# A nanobody at the surface of a Rap1a immunity protein

The starting design was a 121-residue nanobody set against a Rap1a immunity protein domain-containing protein from Rhizobium. It lay along a target helix and reached into a neighbouring loop.

Target sequence, possibly one domain of the protein: MKRPAVLRFVLPLLALFSSTTAHADPAFMTGNKLFEYCQTNRLFVVGYMMGVVDKGLYDSSAADYGLTREPDSRELKVIGTFVRTNRCVPDGATSGQMVDVICKWLNEHPADRHKYGPTLINNAFAEVWPCE

Starting nanobody: QVQLVESGGGSVQAGGSLRLSCAASGVTSYIYELGWFRQAPGKQREFVAAIHLVLDRTYYADSVKGRFTITRDNAKNTMYLQMDSLKPEDTAVYYCNAKRLNLSLRTERYWGQGTQVTVSS

This is the structural model for those sequences.
């Protein structure tokens, strides 16, 4: 009597591990994802916001250096205006308070959540702390 | 809120050297530039040298290039101005200066009380 043909278990193991490899492509933070983290991982929102704040400080200090070297440059004056933005966060604000502002704003603005994280953070801060 | 204290001023003969120190204390977060200015009697305060802490760049007034060197010791929160080949024209009160960004992205400037440097012929 012929032994039954046994399809060995190799094929099922290959099928079980046939997942697409996750791409390591850079992706920009959206308001939808940031709002999800407001509800599931508040510490992530703190870290992301601090990165956005730190970049703003970097850009403003660099614009000031450029204007110190070239005080009559119209291009650097324009850049300096844009990197400053229309948000005036009080120097005593805590990171927890700032995240509360972001998460409340995202909750109240569902139509804007498809936009990028830095835009929405700036909008949230400018609404509660406008520059005079 | 930021306090700056200079030291190391004094009298020296032309061609000599001095080393100025500036210690920063108080709220020192977000300081992005440390530097030196000087003021001779009857003249406007003028820029001497600076370190941009974010871009990691030093820069100097043309009148002191090659003679003065600015450095920083991060561990001591202290900045130094090494002044070599001193000239009578370097006689002035030397001021430490700090630029700080607040969370509104506005620059705040802070000044020390100054230290006298006198260079004799």
């Amino acid at each position: 009597m012929k032994r039954p043909a046994v399809l060995r278990f190799v094929l099922p193991l290959l099928a079980l591990f046939s997942s697409t490899t996750a791409h390591a492509d850079p992706a920009f933070m959206t308001g939808n994802k940031l709002f999800e983290y407001c509800q599931t991982n508040r510490l992530f929102v703190v870290g992301y916001m601090m990165g956005v704040v730190d970049k703003g400080l970097y850009d403003s200090s660099a614009a000031d250096y450029g204007l110190t070297r070239e005080p009559d440059s119209r291009e650097l004056k324009v850049i300096g205006t844009f990197v400053r933005t229309n948000r005036c966060v009080p120097d005593g604000a805590t990171s927890g308070q700032m995240v509360d502002v972001i998460c409340k704003w995202l909750n109240e603005h569902p139509a804007d959540r498809h936009k990028y994280g830095p835009t929405l953070i700036n909008n949230a801060f400018a609404e509660v702390w406008p520059c005079e | 809120q930021v306090q700056l204290v200079e030291s190391g001023g004094g009298s020296v003969q032309a061609g000599g050297s001095l080393r100025l120190s500036c210690a920063a204390s108080g709220v020192t977060s977000y300081i992005y530039e440390l530097g030196w200015f000087r003021q001779a009697p009857g003249k406007q305060r003028e820029f001497v040298a600076a370190i941009h802490l974010v871009l990691d760049r030093t820069y100097y007034a043309d009148s002191v290039k090659g003679r003065f060197t600015i450095t920083r010791d991060n561990a001591k929160n202290t900045m130094y101005l090494q002044m070599d080949s001193l000239k009578p024209e370097d006689t002035a009160v030397y001021y430490c200066n700090a630029k700080r960004l607040n969370l509104s992205l506005r620059t705040e400037r802070y000044w020390g009380q100054g230290t006298q440097v006198t260079v004799s012929s």

Residues are numbered sequentially along each chain, without an antibody numbering scheme. The binder's CDR2 covered helix residues Y58, S61, A62, Y65 and T68, while its Y32 and K99 met the target's D64. CDR3 also spanned the gap between target L57 and the loop carrying C88, V89 and D91.

All structures and substitution effects here were computed, and none was measured. Each round altered the best design so far, called the template.

## CDR3 between helix and loop

Round 1 made the binder substitution L103→G, and predicted affinity decreased sharply. The leucine had rested against target V89 and D91, with its backbone hydrogen-bonded to D91. The variant could not be placed reliably. Glycine removes the side chain and loosens the backbone, either of which might have weakened this attachment.

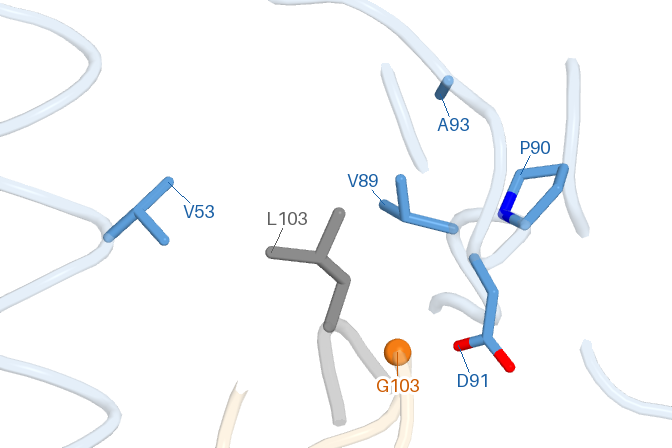
L103→G near target V89, P90 and D91, with the old side chain in gray, the new in orange and target residues in blue. These views use one predicted model apiece and draw its polar contacts as dashes; a bond that most other predictions lack is treated as absent in the text.

In round 2, L101→D was predicted to bind more weakly. The leucine had covered target L57, S60 and S61. Aspartate kept L57 and hydrogen-bonded to S60, but left S61. Other CDR3 contacts shifted: binder N102 gained a hydrogen bond to target D91, while S104 lost one to the backbone of target V89. Placing a charge against nonpolar L57 probably cost more than the new bonds repaid.

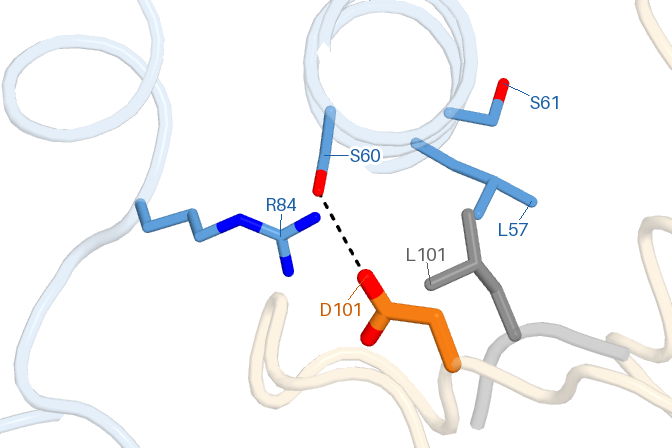
L101→D beside target L57, S60 and S61.

Round 3 tried S104→F, with a strongly negative predicted effect. The serine had sat against target C88 and hydrogen-bonded to the backbone of V89. No dependable binding position emerged for the variant, suggesting too little room for a ring.

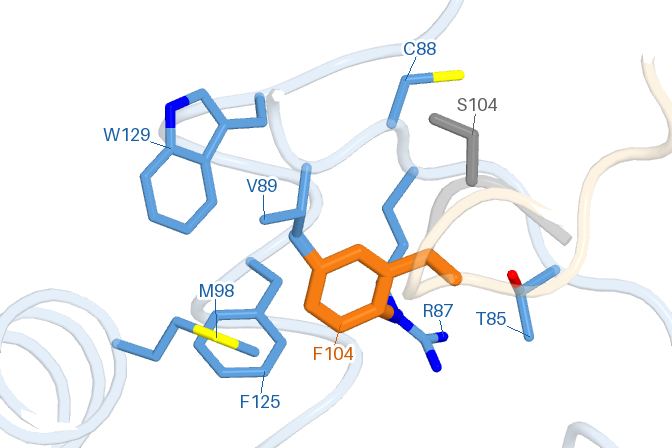
S104→F near target R87, C88 and V89.

Round 4 combined Y32→L, N102→E and L103→A, and predicted affinity fell steeply. Leucine could not reproduce Y32's hydrogen bond to target D64, glutamate brought negative charge near target D91, and alanine offered less surface to target V89. With the variant's placement uncertain, no single cause could be identified.

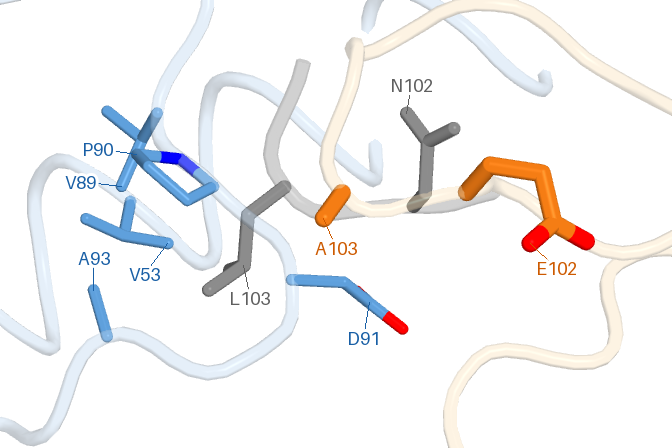
L103→A and N102→E near target V89 and D91, with the variant laid onto the template's pose.

## The helix face and the adjoining loop

The round 5 variant, with H52→V, Y59→Q and N102→R, was predicted to bind much more weakly. Binder H52 had hydrogen-bonded to the backbone of target S61 and touched Y65, while binder Y59 lay against Y65 and T68. N102 had only grazed the target. Losing both rings plausibly mattered, but there was no trustworthy complex to inspect.

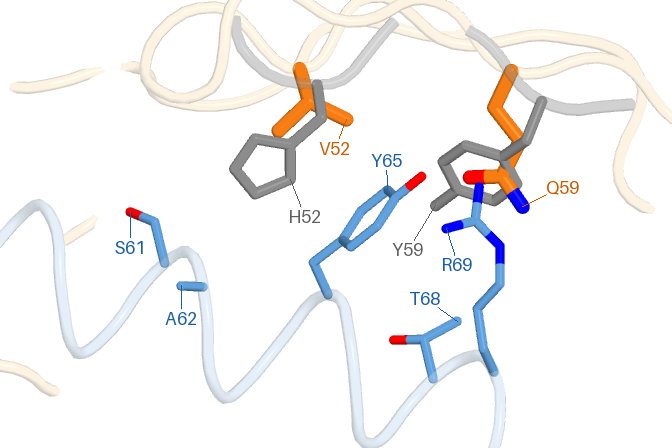
Y59→Q and H52→V beside target S61, Y65 and T68.

Predicted affinity also dropped greatly in round 6, with Y32→L, H52→Y and L103→V. The original residues had held target D64, S61 and the V89–D91 stretch, so the substitutions disturbed helix and loop together. The variant found no convincing position, and their effects could not be separated.

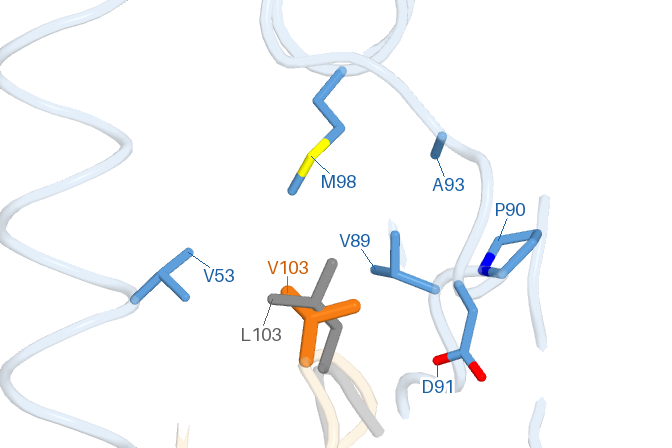
L103→V near target V53, V89 and D91.

For L55→R in round 7, the predicted effect was strongly negative. The binder's leucine had nestled among target Y58, A62 and Y65. Although the variant's docking was unresolved, this largely nonpolar patch seemed a poor home for a long, charged side chain.

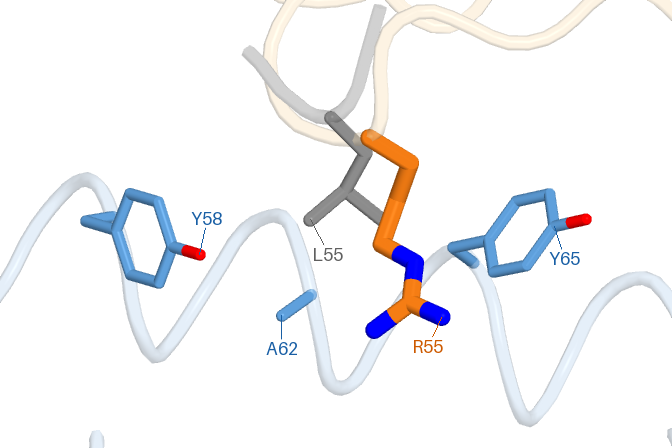
L55→R among target Y58, A62 and Y65.

Round 8 introduced L103→M, and predicted affinity decreased. Methionine preserved the contacts with target V89 and D91, including the backbone hydrogen bond, and reached P90 and M98 as well. The added contacts did not explain the decline; leucine's branched, less flexible shape may simply have fitted better.

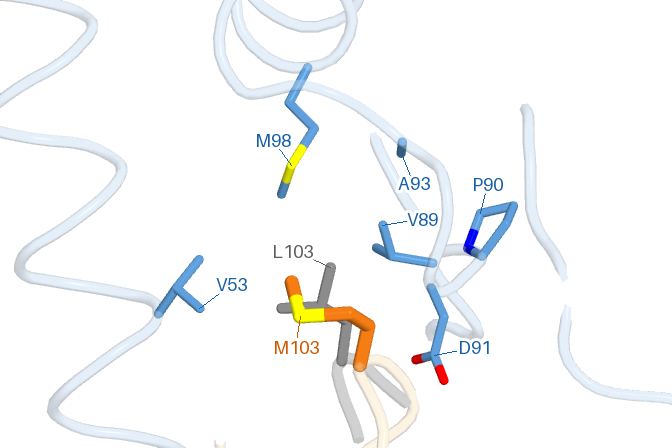
L103→M beside target V89, P90, D91 and M98.

## CDR1 and CDR2 along the helix

With V54→P in round 9, the binder was predicted to bind more tightly, and this variant became the template. Proline lay against target Y58 just as valine had. Elsewhere, binder L105 drew away from target G56 and R84, and binder R106 stopped packing on R84. These changes offered no clear explanation, though proline may have steadied CDR2 by restricting its backbone.

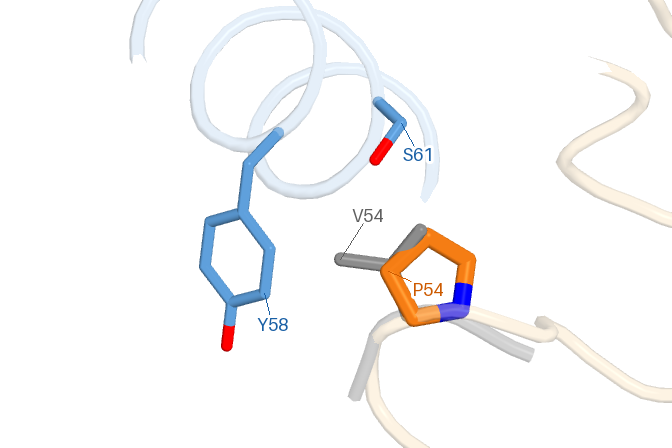
V54→P beside target Y58 and S61.

Round 10 added Y30→R, which increased predicted affinity and was carried forward. In the template, the tyrosine had touched target L57 and hydrogen-bonded to target D54. Arginine kept the L57 contact and exchanged that bond for a salt bridge with target D91. Binder R100 already paired with D91, so this acidic spot appeared to accept further positive charge.

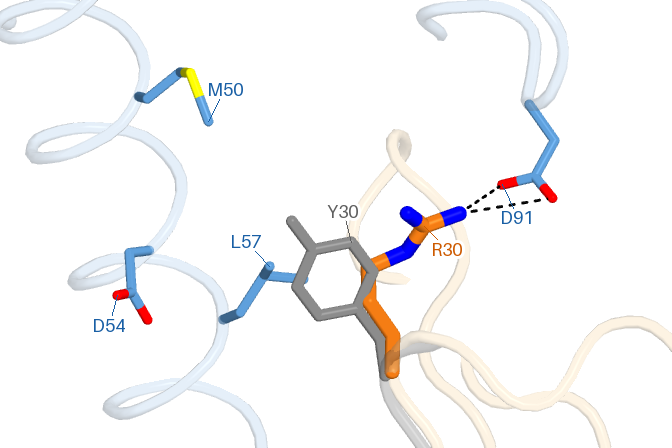
Y30→R near target D54, L57 and D91.

Round 11 brought together L55→W, R57→S and Y59→Q, for a large decrease in predicted affinity. Tryptophan retained the contacts with target Y58, A62 and Y65, and serine hydrogen-bonded to Y65 where arginine had packed against it. Glutamine, however, barely reached target R69, whereas the tyrosine had by then covered Y65, T68 and R69. Binder H52 also lost its hydrogen bond to target S61. Thinner coverage of the helix was a plausible cause, though no substitution was isolated.

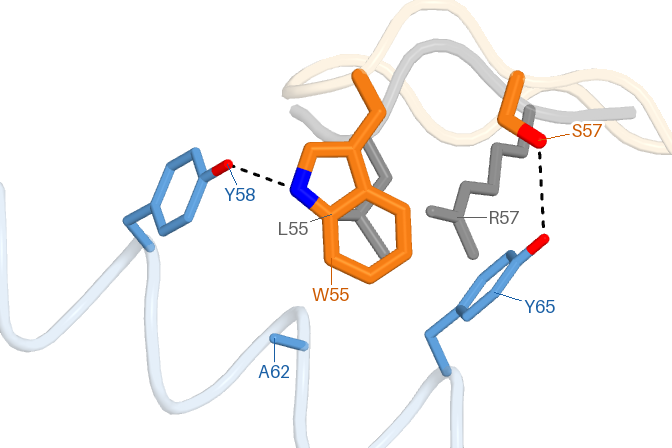
L55→W and R57→S against target Y58, A62 and Y65.

## Around target L57, Y65 and D91

Round 12 combined R57→K, N102→R and L105→F. The predicted effect was positive, and all three entered the template. Lysine maintained the contact with target Y65, and phenylalanine lay on target G56 and L57 as leucine had. Arginine packed against target D91, which asparagine had only brushed. Meanwhile, binder L101 left target S60, and S104 lost its hydrogen bond to target V89. Charge complementarity or a broader nonpolar surface may have helped, but the gain belonged to the combination.

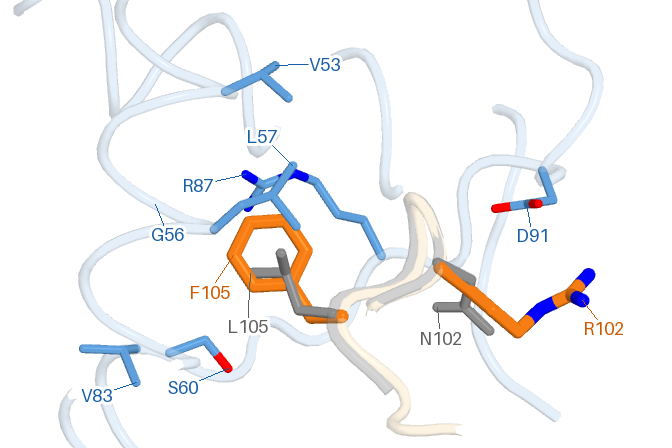
L105→F and N102→R near target G56, L57 and D91.

The substitutions of round 13, Y59→G, L103→F and F105→G, were together predicted to weaken binding greatly. The glycines gave up most of the binder's packing on target Y65, T68 and R69 and on G56 and L57. F103 kept target V89 and reached V53 and L57, but its backbone bonded to R87 instead of D91. Binder S104 formed backbone hydrogen bonds with target T85 and R87 while leaving C88. The rearranged loop apparently did not compensate for the lost packing.

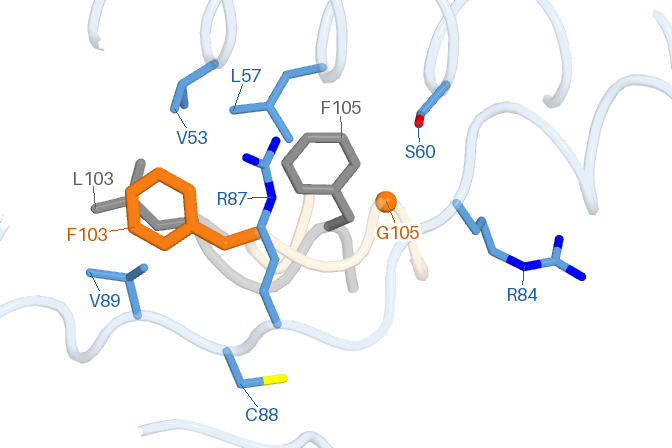
L103→F and F105→G near target V53, L57, R87 and V89.

In round 14, R102→Y markedly decreased predicted affinity. Tyrosine still touched target D91 but carried no charge to complement it. Binder L103 also lost its packing on D91, and L101 its contact with target S61. Both the missing charge and the ring's disturbance of its neighbours may have contributed.

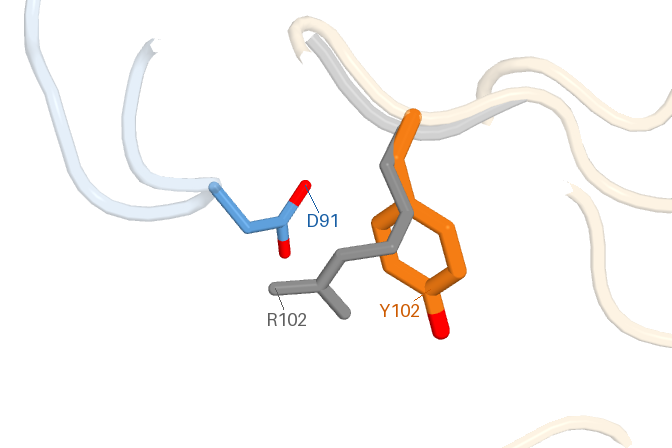
R102→Y beside target D91.

Round 15 tested H52→W, K57→L and L101→Y, and the predicted effect was strongly negative. Tryptophan kept histidine's contacts and added target Y58 and A62, while the new leucine stayed on target Y65. Tyrosine added packing and a hydrogen bond at target S60. Yet binder L55 lost Y58 and A62, suggesting that the larger ring had displaced a well-fitted neighbour, although the three effects were not separable.

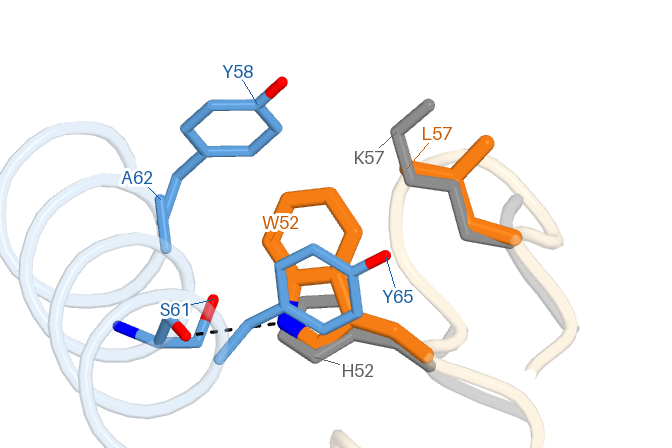
H52→W and K57→L against target Y58, S61, A62 and Y65.

S104→M, in round 16, was predicted to bind far more weakly. Methionine still touched target C88, but neighbouring binder L103 lost both its packing and its backbone hydrogen bond with target D91. Like phenylalanine earlier, it was probably too large for this position.

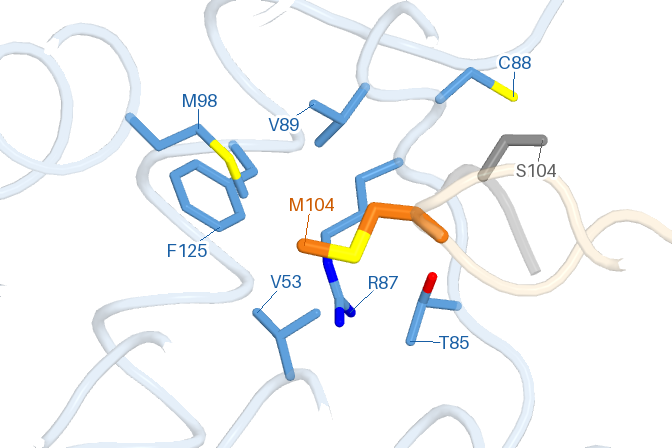
S104→M near target C88, V89 and M98.

Round 17 made the conservative substitution K99→R, and predicted affinity decreased. The salt bridge with target D64 survived, binder E33 moved away from that like charge, and binder F105 gained a contact with target S60. None of this accounted for the loss.

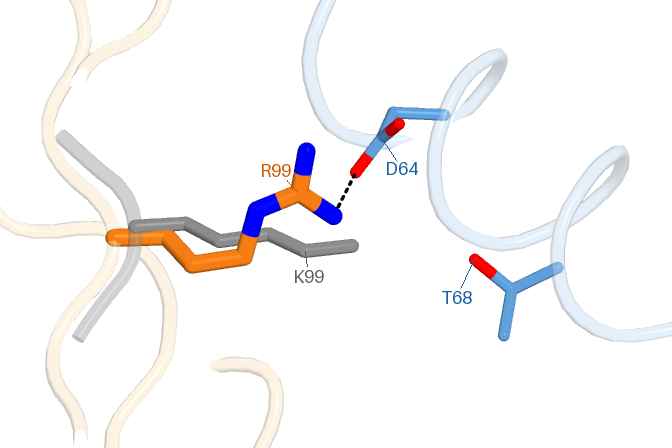
K99→R beside target D64 and T68.

## The interface as a whole

The best design was the round 12 template, carrying Y30→R, V54→P, R57→K, N102→R and L105→F. Its interface was modelled with confidence, and it was predicted to bind much more tightly than the start.

Final nanobody: QVQLVESGGGSVQAGGSLRLSCAASGVTSRIYELGWFRQAPGKQREFVAAIHLPLDKTYYADSVKGRFTITRDNAKNTMYLQMDSLKPEDTAVYYCNAKRLRLSFRTERYWGQGTQVTVSS

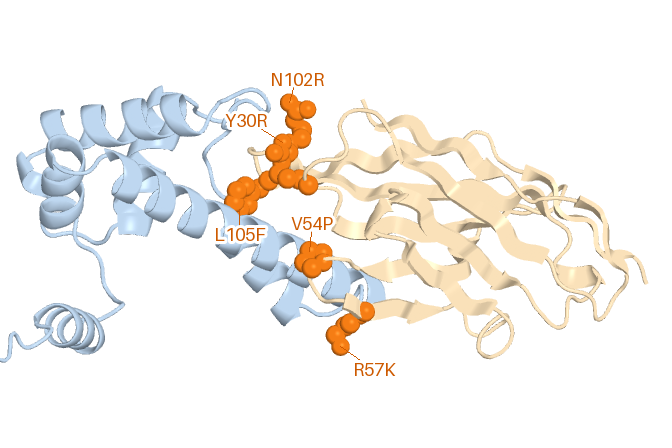
The final complex, with the target in pale blue, the binder in pale orange and the side chains that differ from the start as orange spheres.

Along the target helix, the predictions favored leucine at binder position 55 among Y58, A62 and Y65, with proline beside it at 54. Leucine was preferred to aspartate at binder 101, against target L57, and lysine to arginine at 99, opposite target D64. Binder Y32, H52 and Y59 completed this face. Every variant replacing them lost predicted affinity, though always with other substitutions present. Binder K57 and F105 were supported only as part of a combination.

At the target loop, the predictions favored positive charge around D91, supplied by binder R30, R100 and R102. They also favored leucine at 103 against target V89 and a small serine at 104 against target C88. They disfavored charge at binder 55 or 101, glycine at 103, tyrosine at 102 and bulk at 104, and extra contacts alone were no assurance of tighter predicted binding.